# Side-chain swaps at a nanobody–methyltransferase interface

The target was a methyltransferase domain protein from Roseburia.

Target sequence: MRDIQKYTSDYDCMDDPANRFETEYQVVYRRKKVLEELKRYQHDTILEVGCGLDSYVNYITEFKKAVVVEPSPKFAEKAKNELDKDGRVTVICSTLEKAVKMLEHQTFDFIIVSGLLNEIEEPVDFLKSIKRLCKNCHTVIHVNVANADSVHRLWAVEMGLIKNPCEASERNKKFQQTILESAEEGAIEILDMGSYFLKPFSHKQMMQCIEQGILTETLIDGLDKMVKYFPEYGSEIYINYRMK

Starting nanobody, numbered sequentially along the chain: QVQLQESGGGLVQAGGSLRLSCAASGGTSSIKTTGWFRQAPGKEREFVAASVPIYDTTYYADSVRGRFTISRDNAKNTVYLEMNSLKPEDTAVYYCAAARLPLPLGQFIENVDFWGQGTQVTVSS

The two are predicted to dock like this:
Amino acid sequence: MRDIQKYTSDYDCMDDPANRFETEYQVVYRRKKVLEELKRYQHDTILEVGCGLDSYVNYITEFKKAVVVEPSPKFAEKAKNELDKDGRVTVICSTLEKAVKMLEHQTFDFIIVSGLLNEIEEPVDFLKSIKRLCKNCHTVIHVNVANADSVHRLWAVEMGLIKNPCEASERNKKFQQTILESAEEGAIEILDMGSYFLKPFSHKQMMQCIEQGILTETLIDGLDKMVKYFPEYGSEIYINYRMK
Amino acid sequence: QVQLQESGGGLVQAGGSLRLSCAASGGTSSIKTTGWFRQAPGKEREFVAASVPIYDTTYYADSVRGRFTISRDNAKNTVYLEMNSLKPEDTAVYYCAAARLPLPLGQFIENVDFWGQGTQVTVSS
């Protein structure tokens, strides 16, 4: 995990247009996709790795047990305040790597790793921690990350506005490559992968267009639907996989 | 400006059925969560049902689960509450409610952005 204090503080500026777009739109379409994919698989027991400001467990009604692992004390406290009254839910303030010994004797049907991978310094070690929690071959792991090949990034490169992908984009490509290599080696099975929410402009530009009335809610919803015609270029990618 | 208009309330015998409607107008594309609350005389307003279409999710209070169904007609910008097997304790003013964000139940209860004026439902024994 990168610096927990930096990870926590990235959410502090609510007036910034990019942060407003993130919270009001990008997170909404990310959550839509996570909930869609969760419904496709057995999920009586759920593990959420990194919940940020708003745990997915708040949005899920059909489960028997859920564990939320969140290293930020601020975010973990918020999740506890919302979820501890549900006797089915346990919130653990820890990195996944440190929590593995507590959790490795439990069985999970579905593991959510959402919006976290750009915060991970060592992707191989993180994936080993996930593997230790998959005692049977039926656990489904859902991972999502920002797409380095998102249309807005490719467009910005072609326009000469940026020279290189951001650091987070390169780290996300490394995670994707590690997962694909594990599948080629026969260690995992990829069940599905794709992208979602086509985003033609940066977060800031999208929010400016929305505020000016140029991008309506119908057009934004349409951008999510249009990803089926441009399946590689959505703002974020996902992979559903399991251990062999 | 979003406006919510309820209709369909009235008097019904115990065991009967009613369907409430909530028609939304004025900037309805900004509504992401819709739902129903009710308030009986001398009691606090309580949650009944909610719908979050983008997540394909509905929520029900335990007291109405299995008897009430929330649904939506997008072409009419109208949300319905189908109430079956009505009991005298269901007697209340029913309010349509909406929020600008797609919210989970606990957050919706605390963050209603728009209220309707209410419609009376009376269930006689």
């Amino acid at each position: 995990m990168r610096d927990i204090q930096k990870y926590t503080s990235d959410y502090d500026c609510m007036d910034d247009p990019a942060n407003r777009f993130e919270t009001e739109y990008q997170v909404v379409y990310r959550r839509k996709k996570v909930l869609e994919e969760l419904k496709r698989y057995q999920h009586d027991t759920i593990l959420e790795v990194g919940c940020g400001l708003d745990s997915y467990v708040n949005y899920i009604t059909e489960f028997k047990k859920a564990v939320v692992v969140e290293p930020s004390p601020k975010f973990a406290e918020k999740a506890k305040n919302e979820l501890d009254k549900d006797g089915r839910v346990t919130v653990i303030c820890s990195t996944l790597e440190k929590a593995v010994k507590m959790l490795e004797h439990q069985t999970f049907d579905f593991i959510i790793v959402s919006g976290l991978l750009n915060e991970i310094e060592e992707p191989v070690d993180f994936l080993k921690s996930i593997k230790r929690l998959c005692k049977n071959c039926h656990t489904v792991i859902h991972v999502n990350v920002a797409n380095a090949d998102s249309v807005h990034r490719l467009w910005a490169v072609e326009m000469g506005l940026i020279k290189n992908p951001c650091e987070a984009s390169e780290r996300n490509k490394k995670f994707q490559q590690t997962i694909l290599e594990s599948a080629e080696e026969g260690a995992i099975e990829i069940l599905d992968m794709g992208s979602y929410f086509l985003k033609p402009f940066s977060h800031k530009q999208m929010m400016q267009c929305i505020e000016q009335g140029i991008l309506t809610e119908t057009l934004i919803d349409g951008l999510d639907k249009m990803v089926k015609y441009f399946p590689e270029y959505g703002s974020e990618i996902y992979i559903n996989y399991r251990m062999k | 400006q979003v406006q919510l208009q309820e209709s369909g309330g009235g008097l019904v015998q115990a065991g009967g059925s009613l369907r409430l409607s909530c028609a939304a107008s004025g900037g309805t594309s900004s509504i992401k969560t819709t739902g129903w609350f009710r308030q009986a005389p001398g009691k606090e307003r309580e949650f009944v049902a909610a719908s979050v279409p983008i997540y394909d999710t509905t929520y029900y209070a335990d007291s109405v689960r299995g008897r009430f169904t929330i649904s939506r007609d997008n072409a009419k910008n109208t949300v319905y509450l189908e109430m079956n097997s009505l009991k005298p304790e269901d007697t209340a003013v029913y309010y349509c409610a909406a929020a600008r964000l797609p919210l989970p139940l606990g957050q919706f209860i605390e963050n209603v952005d728009f209220w309707g004026q209410g419609t009376q439902v009376t269930v006689s024994s």

All structures and outcomes described here were computed by a model, and none was tested in the laboratory.

## Trial 1: Three neighbors in CDR2

The binder swaps I54->W, Y55->N and D56->W were together predicted to weaken binding greatly. In the starting design, I54 rested against target V28, Y29 and K32. Binder Y55 lay among target V28, R31, K32, L35 and Y59, all helical residues, and hydrogen bonded to R31. The backbones of binder Y55 and D56 both hydrogen bonded to target K39.

The variant could not be placed reliably on the target. Removing a broadly buried ring while adding two bulky tryptophans probably spoiled the fit, although no single swap could be blamed. The starting design remained the running best.

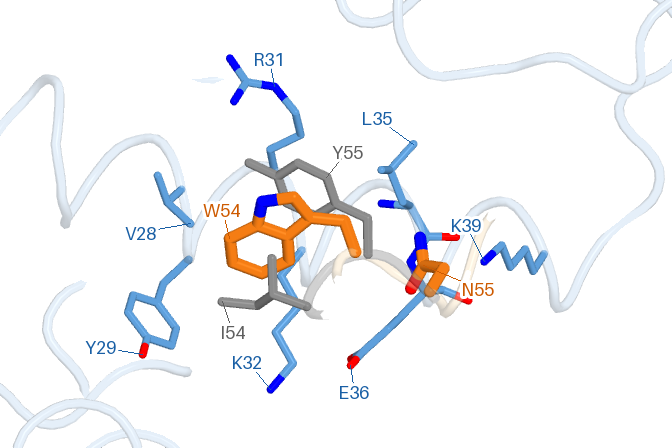
I54->W and Y55->N are overlaid on the earlier pose near target V28, Y29, R31, K32 and L35, with old side chains gray, new ones orange and target residues blue. These views use one predicted model apiece and draw its polar contacts as dashes; the text counts only contacts that most of the models share.

## Trial 2: Position 101 in CDR3

The binder swap L101->D left the modelled interface essentially unchanged. The leucine had only grazed target E24, and the aspartate made no lasting contact. Tolerance of so different a side chain suggested that this position contributed little. The swap was not kept.

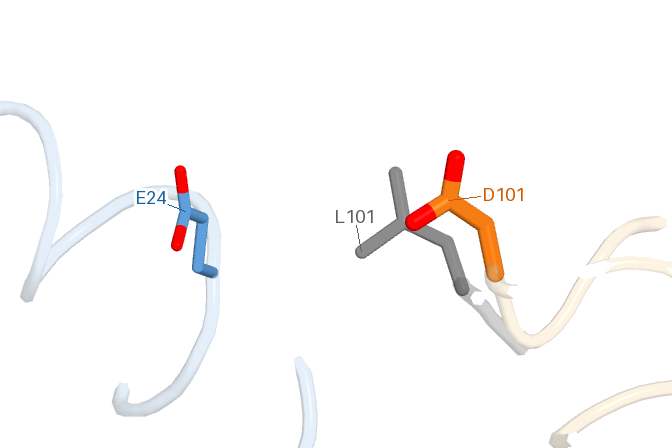
Binder L101->D is shown with target E24.

## Trial 3: The ring at position 55

With Y55->F in the binder, the modelled interface deteriorated. Phenylalanine retained all five packing partners and the backbone hydrogen bond to target K39, but lost the hydrogen bond to target R31. Binder Q107 also lost its hydrogen bond to target D54.

A new salt bridge from binder D56 to target K39 and new hydrogen bonds to the target backbone at N58 and Y59 did not compensate. Since the two rings differ only by a hydroxyl, that group probably mattered, and tyrosine stayed.

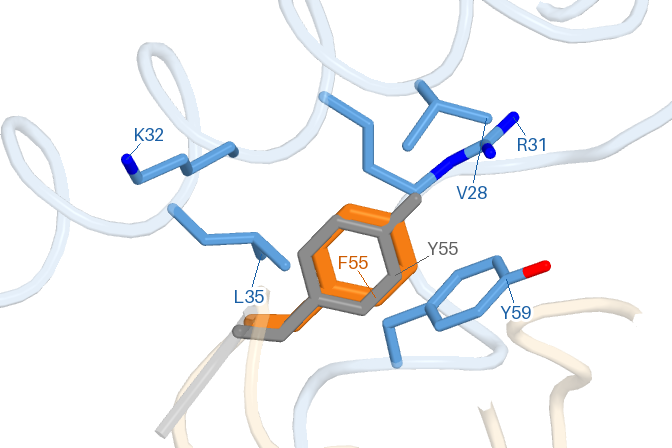
Binder Y55->F is shown among target V28, R31, K32, L35 and Y59.

## Trial 4: Position 102 in CDR3

The predicted effect of the binder swap P102->L was negative. Leucine touched target V28 just as proline had, but binder I54 lost contact with target V28 and K32, and binder Q107 lost its bond to target D54. Proline restricts the backbone, so a larger, more flexible residue may have shifted CDR3 and disturbed the CDR2 packing nearby. The swap was dropped.

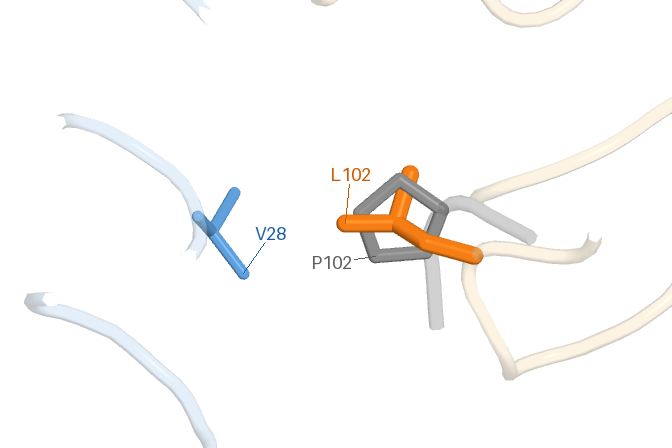
Binder P102->L is shown beside target V28.

## Trial 5: Three positions in CDR3

A binder carrying L101->V, P102->L and P104->Y was less likely to bind, by the model. V101 made no persistent contact, and L102 still met target V28. Y104 kept the proline's contacts with target N58 and Y59 and also reached target E82, while binder T57 and Y59 picked up hydrogen bonds.

However, binder I54 and Q107 suffered the same losses as in trial 4. P102->L could therefore have accounted for the decline, leaving the value of the other two swaps unresolved. None was carried forward.

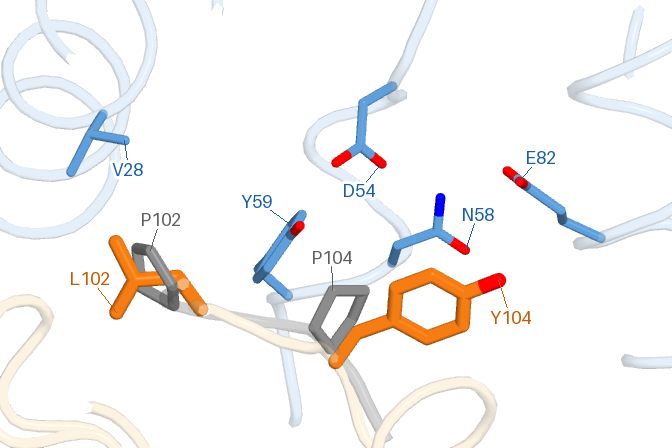
Binder P104->Y and P102->L are shown with target V28, D54, N58, Y59 and E82.

## Trial 6: Position 54 in CDR2

The binder swap I54->Y made the modelled interface deteriorate sharply. Tyrosine still touched target V28 and Y29 and formed hydrogen bonds to target Y29 and D221. It gave up the contact with target K32, however, and the neighboring binder Y55 came away from target V28.

The site appeared to suit a compact hydrophobic side chain, with new hydrogen bonds a poor exchange for disturbed packing. That reading also fitted the tryptophan variant of trial 1. Isoleucine was retained.

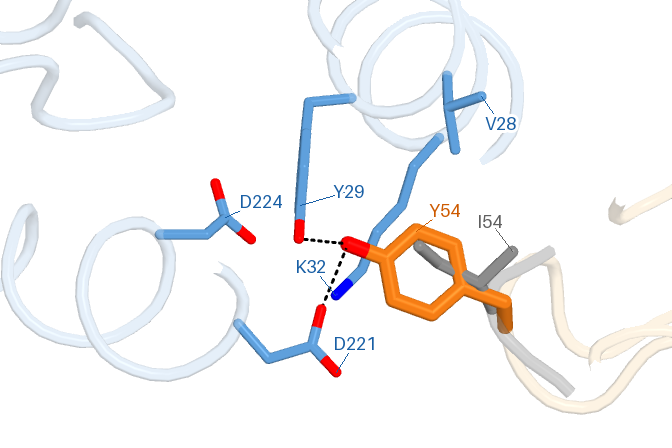
Binder I54->Y is shown with target V28, Y29, K32, D221 and D224.

## Trial 7: Positions 52, 57 and 104

Combining V52->I, T57->V and P104->G in the binder had no clear predicted effect. I52 reached target Y59, whereas the valine had made no stable contact. Binder position 57 remained marginal, brushing target L35 and Y59 instead of K39 and Y59.

G104 exchanged the proline's packing against target N58 and Y59 for a backbone hydrogen bond to that tyrosine. Binder P102 also bonded to target Y59, and binder Y55 to the backbone of target V28. Gains and losses may have cancelled, and the running best stayed as it was.

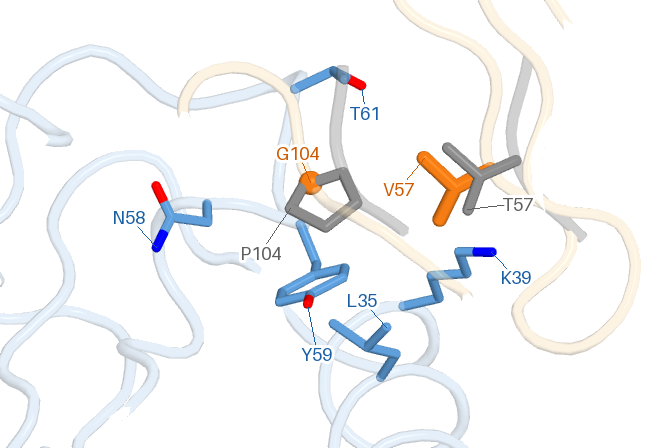
Binder P104->G and T57->V are shown with target L35, K39, N58, Y59 and T61.

## Trial 8: Position 56 in CDR2

The binder swap D56->S was predicted to weaken binding. The backbone hydrogen bond to target K39 survived, so the contacts alone did not explain the result. Aspartate may have offered a useful negative charge near that lysine, as the salt bridge in trial 3 suggested. Serine was not adopted.

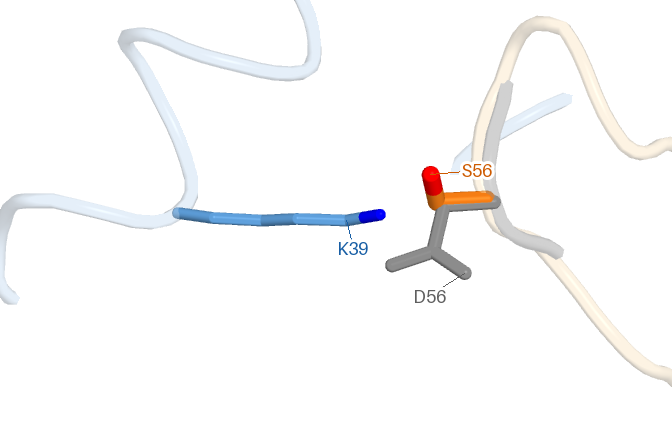
Binder D56->S is shown beside target K39.

## Trial 9: Positions 32, 55 and 59

With K32->N, Y55->F and Y59->G, the binder was far less likely to bind, by the model. In CDR1, binder K32 had formed a salt bridge with target E217. In CDR2, binder Y55 had hydrogen bonded to target R31, and binder Y59 had leaned against T61 in a target loop.

The swaps removed the groups responsible for all three interactions, and no dependable binding pose emerged. Y55->F alone had cost less, so one or both of the other swaps probably added to the damage. All three were discarded.

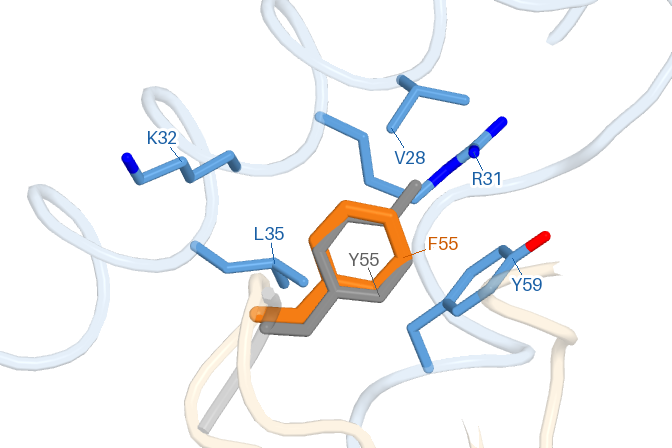
Binder Y55->F is shown with target V28, R31, K32, L35 and Y59.

## Trial 10: Position 29 in CDR1

The binder swap S29->R had a negative predicted effect. Serine had only skimmed target E217. Arginine lay against it more fully but formed no salt bridge, despite the opposite charges. The contacts gave no clear reason for the decline, although confining a long, charged side chain without pairing it can be costly. Serine stayed.

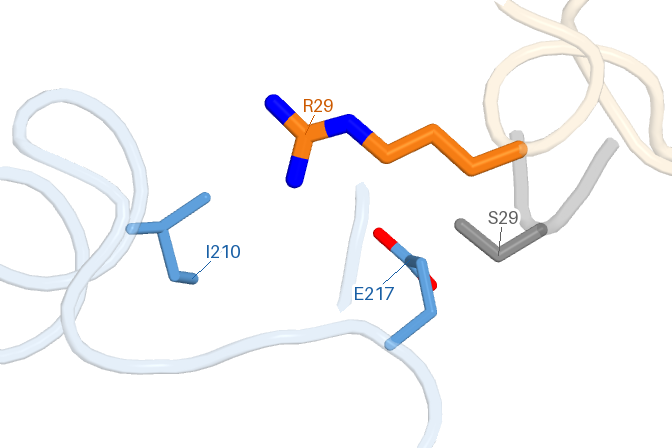
Binder S29->R is shown with target I210 and E217.

## Trial 11: One swap in each CDR

Together, the binder swaps S29->R, Y55->R and L101->N were predicted to weaken binding severely. The model found no convincing placement for the variant. Positions 29 and 101 had been at the fringe of the interface, whereas Y55 had been central.

Arginine there would have replaced an aromatic ring with a positive charge beside target R31 and K32. Repulsion and lost packing were plausible causes, but that swap was not tested alone. The starting design was still the running best.

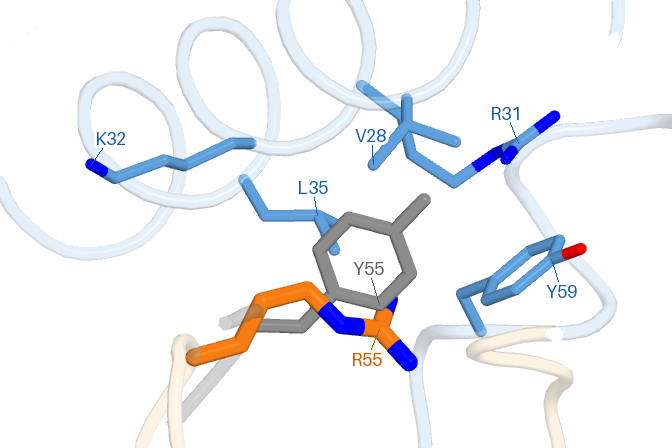
Binder Y55->R is overlaid on the earlier pose among target V28, R31, K32, L35 and Y59.

## Trial 12: Position 52 in CDR2

On its own, the binder swap V52->I was predicted to strengthen binding. Isoleucine reached the target Y59 that valine had missed. Binder T57 and Y59 also gained hydrogen bonds to the target backbone, at Y59 and N58 respectively, although binder Q107 lost its bond to target D54.

One extra carbon probably filled a small gap while preserving the branched, hydrophobic character of the position. In trial 7, the accompanying swaps had apparently masked this benefit. The variant became the running best.

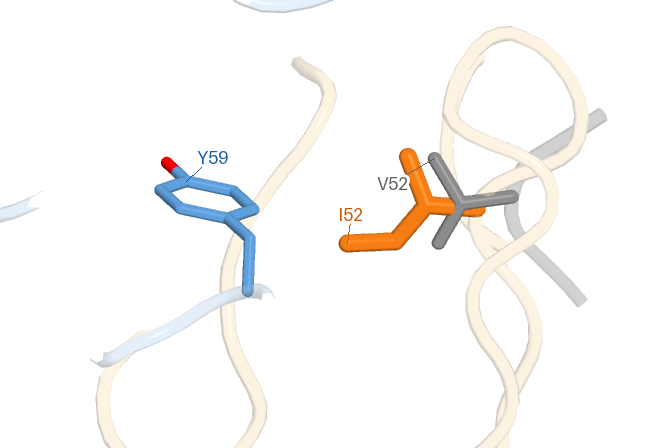
Binder V52->I is shown beside target Y59.

## Trial 13: Position 29 with I52 present

When S29->R was made in the new running best, the modelled interface deteriorated. As in trial 10, the binder's arginine turned a faint contact with target E217 into closer packing without a salt bridge. The cause remained unclear, but the same result in two backgrounds argued against arginine here, and it was left out.

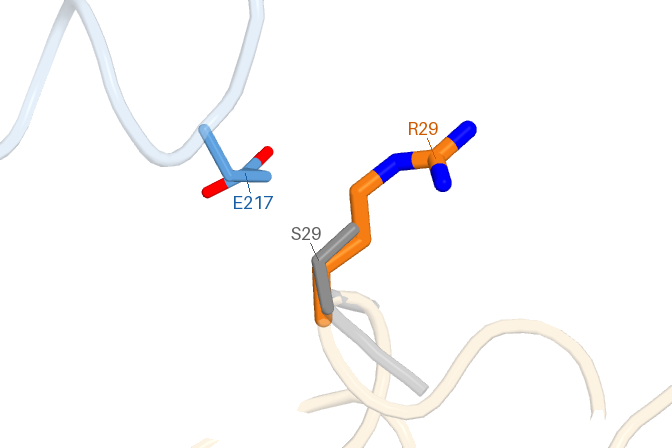
Binder S29->R is shown beside target E217.

## Trial 14: Position 106 in CDR3

The predicted effect of the binder swap G106->V was positive. Glycine had made no consistent contact, whereas valine settled against E82 on a target helix. Binder Q107 also regained its hydrogen bond to target D54.

Although glutamate is charged, its carbon stem offers a surface for nonpolar packing. Valine may have used that surface while also steadying the loop. It joined I52 in the running best.

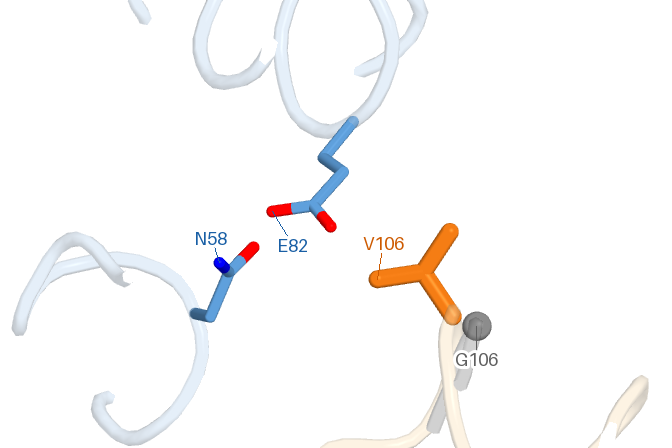
Binder G106->V is shown with target N58 and E82.

## Trial 15: Positions 56, 104 and 106

The binder swaps D56->G, P104->G and V106->F made binding much less likely, by the model. D56 had bonded through its backbone to target K39, P104 had rested against target N58 and Y59, and V106 against target E82.

The variant had no trustworthy pose. Two glycines may have loosened the loops, and phenylalanine may have been too large for the valine's place, but these effects could not be separated. The running best was unchanged.

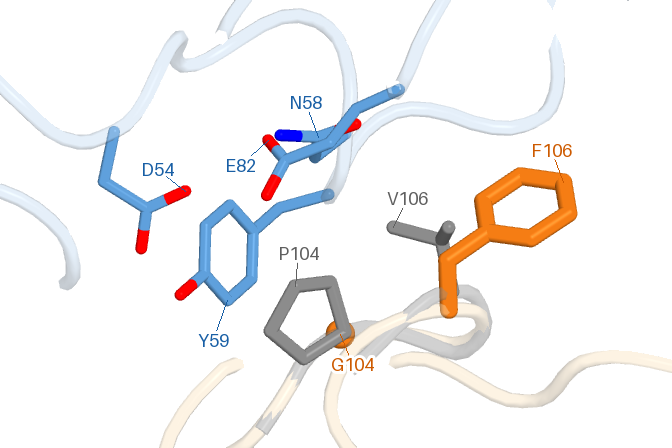
Binder V106->F and P104->G are overlaid on the earlier pose near target D54, N58, Y59 and E82.

## Trial 16: Positions 99, 107 and 110

With A99->S, Q107->R and E110->K in the binder's CDR3, the modelled interface improved. Q107 had hydrogen bonded to target D54 and E82, and arginine formed salt bridges with both. The gain came despite the nearby positive charge of target K78 and the loss of a hydrogen bond from binder Y55 to the backbone of target V28.

Binder positions 99 and 110 made no sustained contact before or after. R107 was thus the likeliest contributor, though it was never isolated, and E110->K also made the loop more positive. All three swaps were carried forward.

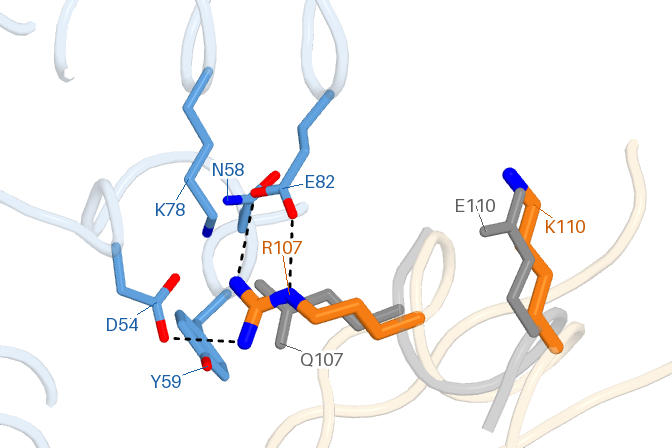
Binder Q107->R and E110->K are shown with target D54, N58, Y59, K78 and E82.

## The final design

The best design overall carried V52->I, A99->S, G106->V, Q107->R and E110->K. It was predicted to bind far better than the starting nanobody, and the model was confident in its interface.

Final sequence: QVQLQESGGGLVQAGGSLRLSCAASGGTSSIKTTGWFRQAPGKEREFVAASIPIYDTTYYADSVRGRFTISRDNAKNTVYLEMNSLKPEDTAVYYCAASRLPLPLVRFIKNVDFWGQGTQVTVSS

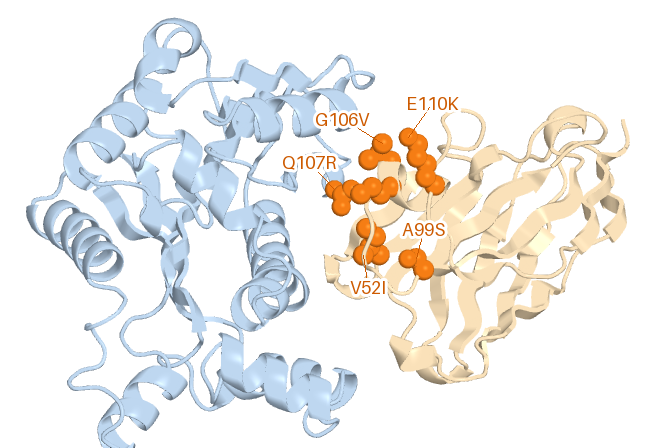
The whole final complex is shown with the target pale blue, the binder pale orange and the side chains that differ from the start as orange spheres.

## What this target wants from a binder

The predictions favored a CDR2 fitted closely to the target's helices. Binder position 55 called for tyrosine, with its ring among target V28, R31, K32, L35 and Y59 and its hydroxyl available to R31. Isoleucine suited binder position 54, against target Y29 and K32, and position 52, against target Y59. Aspartate suited binder position 56, which formed a salt bridge with target K39 in the final design.

In CDR3, the model favored proline at 102 beside target V28 and valine at 106 against target E82. It probably also favored arginine at 107, between target D54 and E82. Binder K32, Y59 and P104 kept their contacts with target E217, T61 and the N58–Y59 pair respectively, but were never tested singly.

The predictions argued against a large aromatic residue at binder position 54, loss of the tyrosine at 55, serine at 56, leucine at 102 and arginine at 29. They favored preserving the CDR2 core, filling nearby gaps with modest hydrophobic side chains, and placing charges where they could form salt bridges.